# Mutating a nanobody against a winged helix-turn-helix protein

The target was a winged helix-turn-helix domain-containing protein from Neisseriaceae.

Target sequence: MKFPPFTDNSQSGEILSILTAGGTLTHREAMQLGIMCFTARITEIRAAGYNVICHMETSKNKHGKPIKYGRYSLIKGGSHE

Starting nanobody, numbered sequentially: QVQLVEYGGGSVQAGGYLRLSCVASGSTSSIILMGWYRQAPGKERELVASILSFGSTNYADSVKGRFTISRDNAKNTVYLQMNSLKPEDTAVYYCAALTRRSYYPIYWGQGTQVTVSS

All structures and binding effects here were predicted by computation rather than measured.

## Y to F at positions 103 and 104

In the binder's CDR3 loop, Y103 touched and hydrogen-bonded to target D8, while Y104 had no steady partner. Computed binding went up, and this mutant became the template for further mutations.

F103 still touched D8, hydrogen-bonding through the backbone, and F104 settled against target G13, E14 and S17. Glycine leaves a helix surface open, which may suit a ring without a polar hydroxyl.

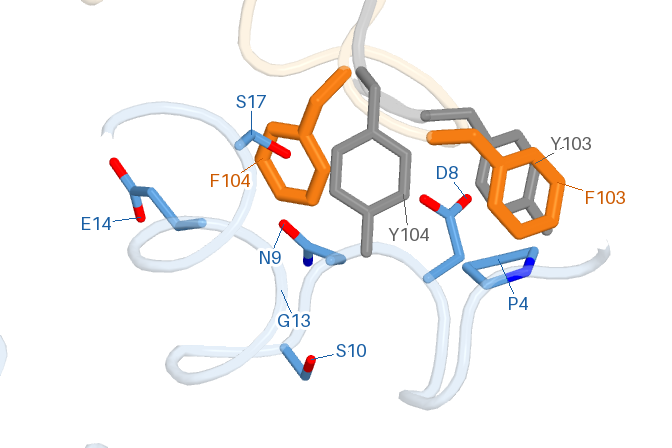
Y to F at positions 103 and 104 near target D8, G13, E14 and S17, with old side chains gray, new ones orange and target residues blue. Here and below, any dashes link polar atoms that lie close in one sampled model; the text goes by what most predictions agree on, which may be fewer bonds.

## F to Q at position 54, N to Y at 58, F to D at 104

Binder F54 lay against target E29, Q32 and L33, N58 against T24, and F104 against G13, E14 and S17. Predicted affinity decreased relative to the template.

No reliable binding pose emerged. Aspartate at 104 may have been repelled by target E14.

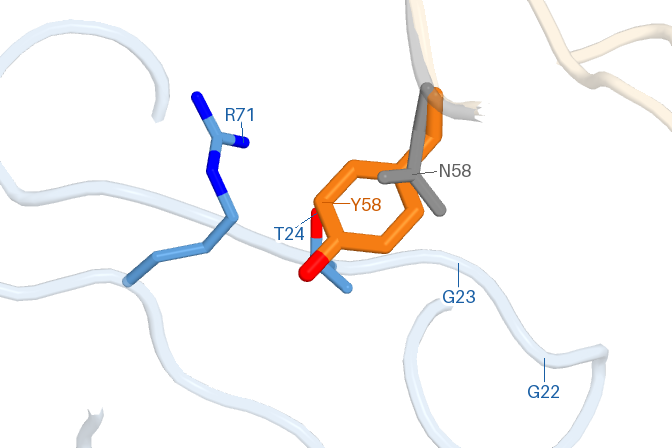
N to Y at position 58, overlaid on the template's pose near target T24 and R71.

## I to L at position 32, S to R at 53, F to Y at 104

Binder I32 touched target E14 and I18, S53 grazed target L33, and F104 covered the helix around G13. The modelled interaction got much weaker.

The mutant could not be placed confidently. Restoring the hydroxyl at 104 might have disturbed packing, though either accompanying mutation could have been responsible.

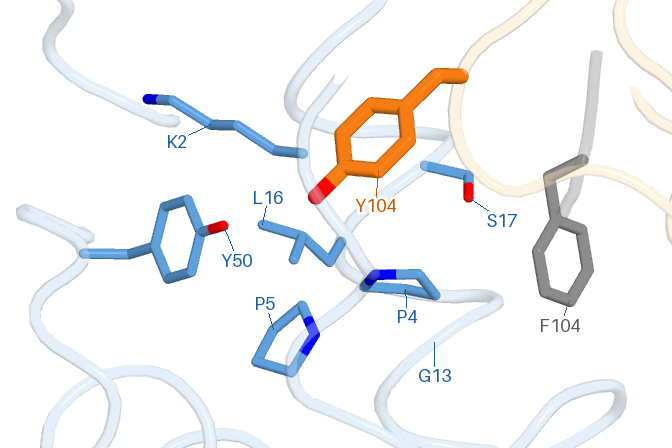
F to Y at position 104, overlaid on the template's pose near target G13 and S17.

## S to L at position 53, N to T at 58

In CDR2, S53 brushed target L33 and N58 rested on target T24. The calculation disfavored this pair.

T58 added a hydrogen bond to T24, but L53 found no steady partner and binder I32 lost target E14. The new bond apparently did not make up for the lost packing.

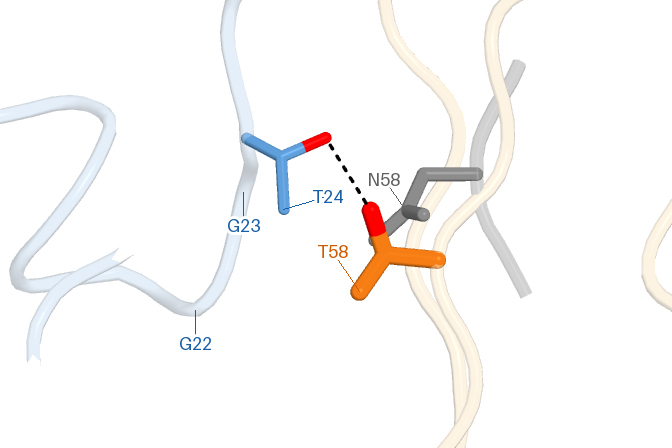
N to T at position 58 beside target G22, G23 and T24.

## L to H at position 52, R to H at 101, I to W at 106

Binder L52 contacted target E29, R101 skimmed D8, and I106 touched A21. Computed binding fell sharply.

No dependable pose was available to explain this. A polar ring at 52 or a bulky one at 106 may have fitted poorly where aliphatic side chains had been.

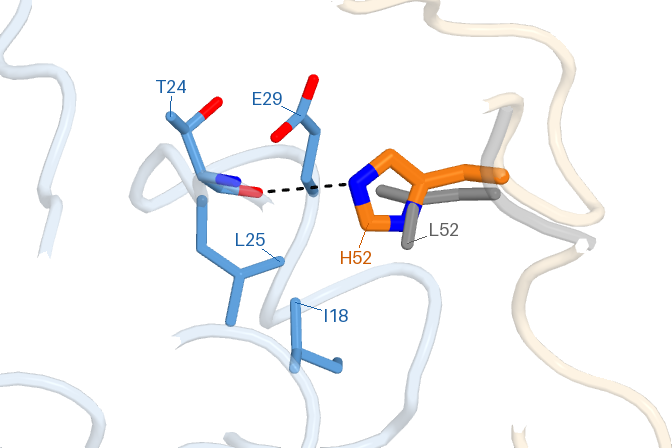
L to H at position 52 near target I18, L25 and E29.

## L to I at position 33, R to K at 100

The binder's L33 lightly touched target I18 and G23, while R100 formed a salt bridge with target E14. Predicted affinity decreased greatly.

The pose was uncertain. Both mutations were conservative, suggesting that branching at 33 or arginine's reach and hydrogen-bonding geometry at 100 mattered.

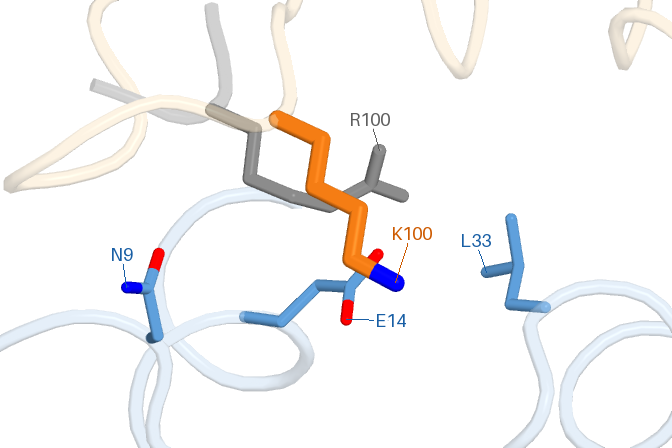
R to K at position 100 near target N9, E14 and L33.

## F to Y at position 54, S to V at 56, L to A at 98

Binder F54 met target E29, Q32 and L33, S56 hydrogen-bonded to E29, and L98 covered S17 and I18. This mutant was strongly disfavored by the calculation.

Its contacts could not be established, but valine lacks serine's hydroxyl and alanine lacks leucine's reach. Either loss could have hurt.

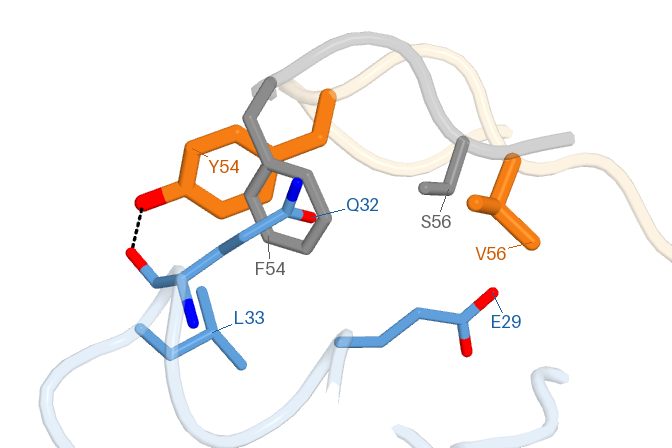
F to Y at position 54 and S to V at 56 near target E29, Q32 and L33.

## S to G at position 53, R to T at 100, R to K at 101

Binder R100 paired with target E14, while S53 and R101 only brushed target L33 and D8, respectively. The modelled interaction got weaker.

No trustworthy pose resulted. Neutral threonine cannot form a salt bridge, which offered one plausible cause.

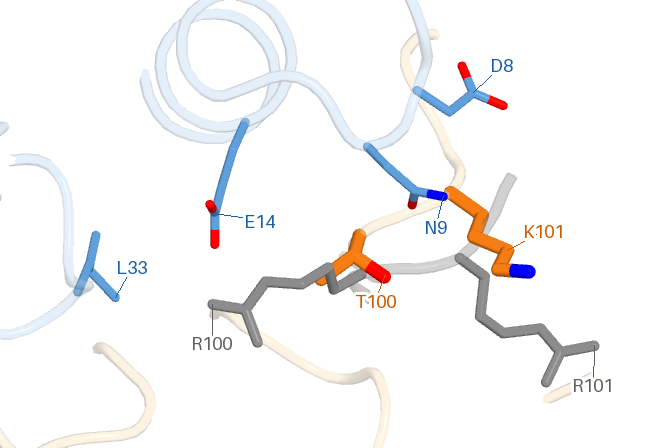
R to T at position 100 and R to K at 101 near target D8 and E14.

## L to I at position 52, F to S at 54

Both CDR2 residues touched target E29, and F54 also reached target Q32 and L33. Computed binding went down.

The binder's placement was unresolved. Reshaping one hydrophobic side chain while removing its neighbor may have left this loop too little packing.

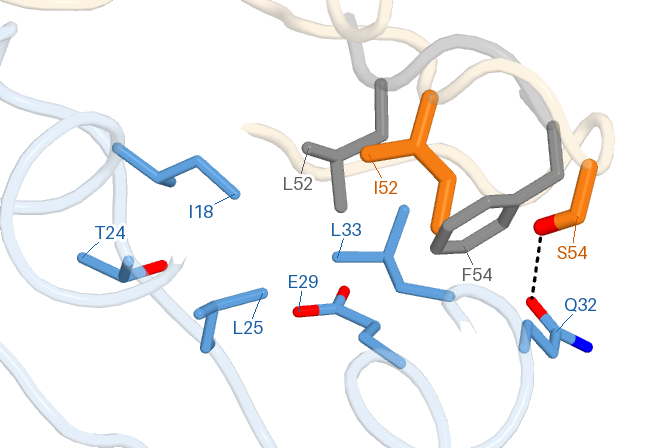
L to I at position 52 and F to S at 54 near target E29, Q32 and L33.

## L to F at position 33, S to R at 102

The binder's L33, in CDR1, grazed target I18 and G23, and S102 hydrogen-bonded to target D8. Predicted affinity increased greatly, and both mutations entered the template.

F33 nestled against target I18, A21 and G23, whereas R102 had no steady contact. Binder N58 lost its packing against target T24, as did F103 against D8. The larger ring at 33 probably filled space that leucine had left open, although it was not tested alone.

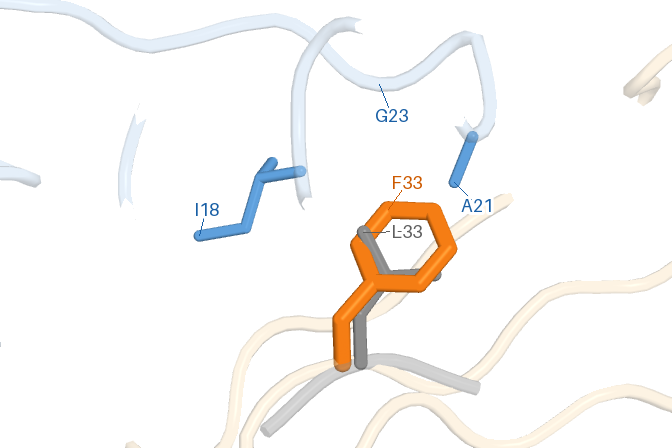
L to F at position 33 beside target I18, A21 and G23.

## M to T at position 34, F to S at 54, F to Y at 103

Binder M34 had no steady target contact, F54 lay on target E29, Q32 and L33, and F103 now touched T7. The modelled interaction got stronger, making this mutant the template.

T34 made no steady contact either, S54 kept only Q32, and the restored Y103 returned to D8. These contacts did not clearly explain the gain. Serine at 54 had earlier appeared in a disfavored mutant, so the surrounding sequence evidently mattered.

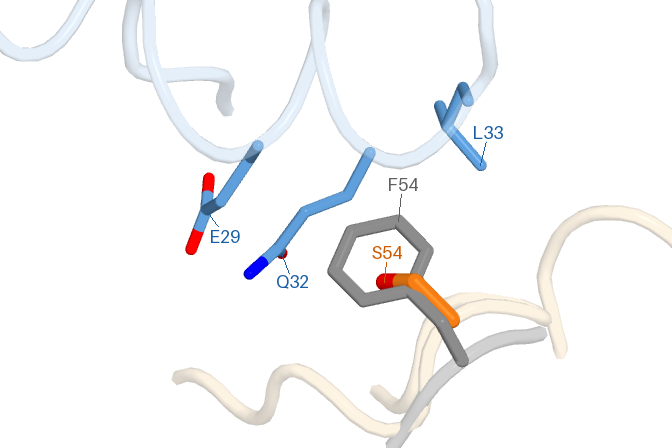
F to S at position 54 near target E29, Q32 and L33.

## S to Y at position 56, L to S at 98, R to N at 102

Binder S56 hydrogen-bonded to target E29, L98 covered S17 and I18, and R102 now formed a salt bridge with D8. Computed binding dropped steeply.

Y56 hydrogen-bonded to target R28 and S98 to the backbone of S17, while N102 merely grazed S17. Losing the salt bridge and hydrophobic contacts, including L98 with I18 and binder Y37 with target A21, probably outweighed those bonds.

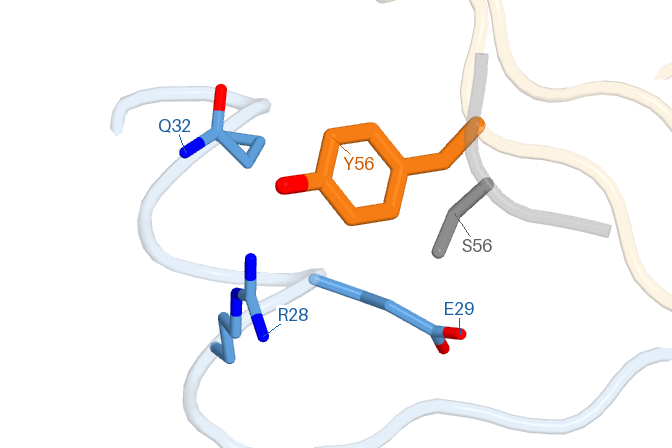
S to Y at position 56 near target R28, E29 and Q32.

## I to V at position 32, S to A at 53, R to I at 100

Binder I32 touched target E14 and I18, S53 skimmed target L33, and R100 paired with E14. The calculation disfavored the combination.

V32 kept both contacts and added target L33, and A53 changed little. I100 scarcely reached N9 and E14, and binder Y37 lost its packing against target A21. The missing salt bridge was a likely cost.

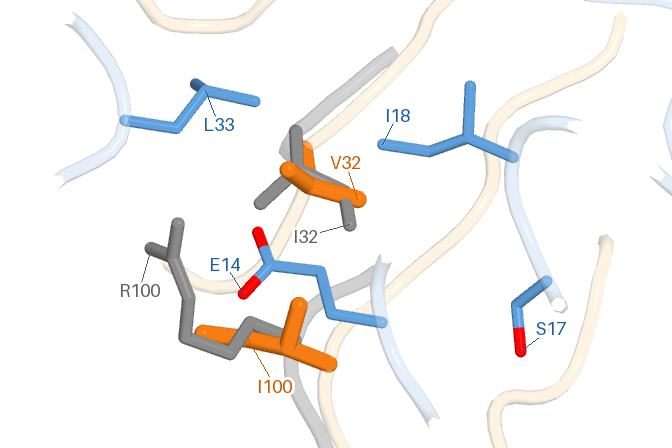
I to V at position 32 and R to I at 100 near target E14, I18 and L33.

## L to S at position 98, F to S at 104

In CDR3, L98 rested on target S17 and I18, and F104 spanned N9, G13, E14 and S17. Predicted affinity decreased.

S98 retained only S17, and S104 had no steady partner. Contacts shifted elsewhere, but two small polar side chains probably left too much of the helix uncovered.

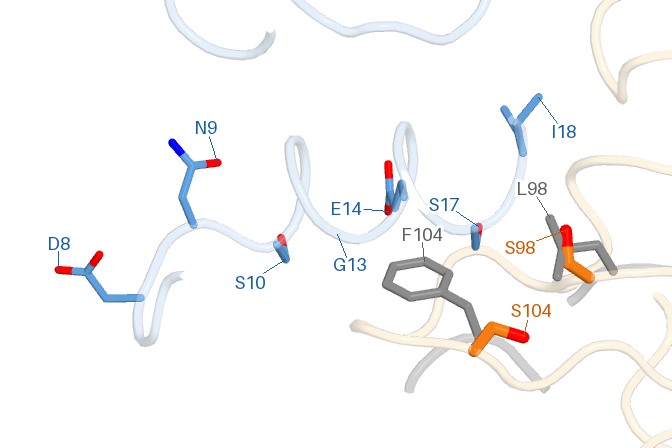
L to S at position 98 and F to S at 104 near target G13, E14, S17 and I18.

## S to G at position 53, R to D at 100

Binder S53 made glancing contact with target L33, and R100 held its salt bridge to E14. The modelled interaction became far weaker.

G53 still grazed L33, while D100 hardly touched target N9 and E14. Reversing the charge probably turned attraction to E14 into repulsion.

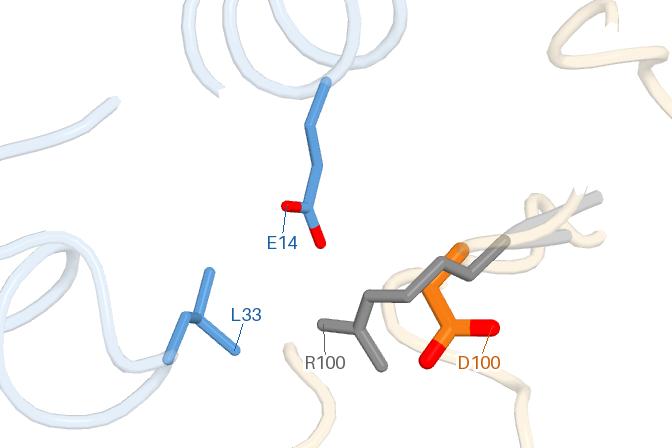
R to D at position 100 near target E14 and L33.

## F to M at position 33, L to D at 98

Binder F33 covered target I18, A21 and G23, and L98 met S17 and I18. Computed binding went down markedly.

No convincing pose was found. Placing a charge beside hydrophobic I18 while removing the neighboring ring may have disrupted that patch.

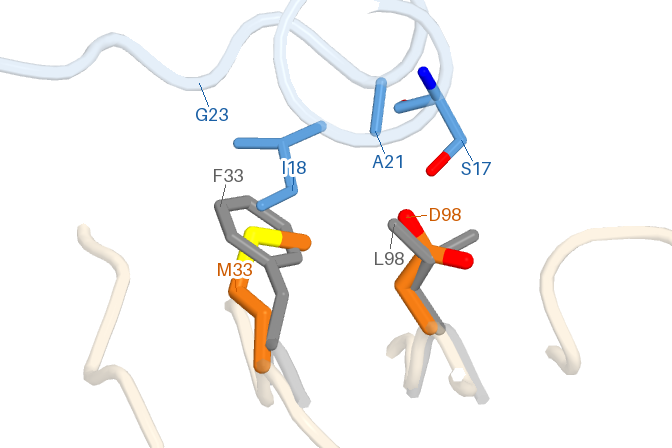
F to M at position 33 and L to D at 98, overlaid on the template's pose near target S17, I18 and A21.

## F to L at position 33, S to T at 54, R to M at 101

Binder F33 sat on target I18, A21 and G23, S54 touched Q32, and R101 had no steady partner. The calculation heavily disfavored this mutant.

T54 added target L33 and M101 brushed D8 and N9, but the restored leucine again only grazed I18 and G23. This supported the inference that position 33 benefited from a ring.

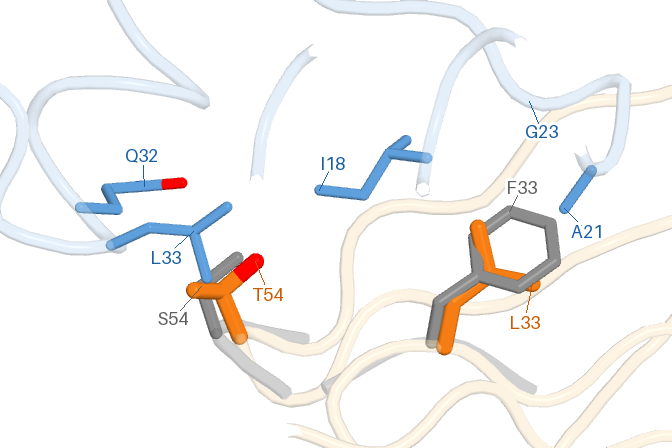
F to L at position 33 and S to T at 54 near target I18, G23 and Q32.

## F to T at position 33, R to N at 100, F to N at 104

Binder F33 covered the patch around target I18, R100 paired with E14, and F104 lay over the helix around G13. Predicted affinity decreased substantially.

The pose could not be trusted. Removing two rings and a positive charge probably cost both packing and electrostatic attraction.

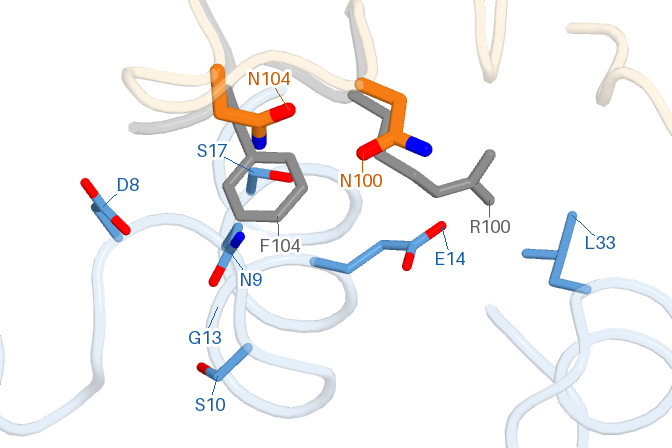
R to N at position 100 and F to N at 104, overlaid on the template's pose near target G13, E14 and S17.

## The final design and what the target wants

The last template was the best design, with computed binding far above the start. It carried L to F at position 33, M to T at 34, F to S at 54, S to R at 102 and Y to F at 104.

Final sequence: QVQLVEYGGGSVQAGGYLRLSCVASGSTSSIIFTGWYRQAPGKERELVASILSSGSTNYADSVKGRFTISRDNAKNTVYLQMNSLKPEDTAVYYCAALTRRRYFPIYWGQGTQVTVSS

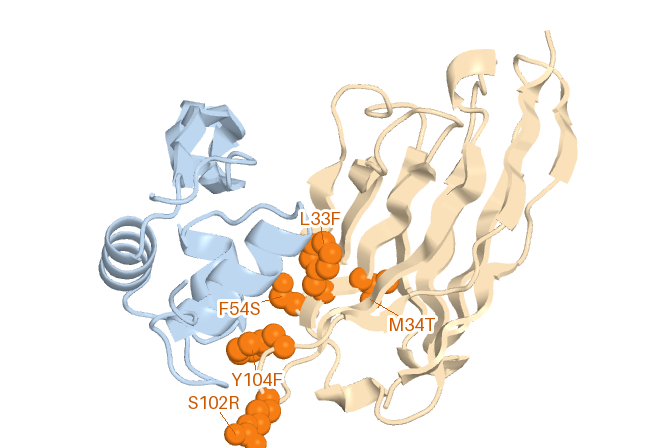
The final complex, with the target pale blue, the binder pale orange and side chains that differ from the start as orange spheres.

Mutations always came in groups, so individual preferences remained inferences. The predictions favored hydrophobic cover along the target helix from G13 to A21, supplied by binder F33, F104, I32 and L98. They also favored arginines at binder positions 100 and 102, facing the acidic target residues E14 and D8.

Around that core, binder L52 lay against target I18, L25 and E29, S56 hydrogen-bonded to E29, and a small serine sufficed at 54. In the framework, Y37 hydrogen-bonded to the backbone of target A21 and E44 paired with target K76.

The predictions argued against smaller side chains at 33 and 98, polar replacements at 104, and replacing R100, especially with an acid. Extra hydrogen bonds did not rescue computed binding in mutants that gave up packing.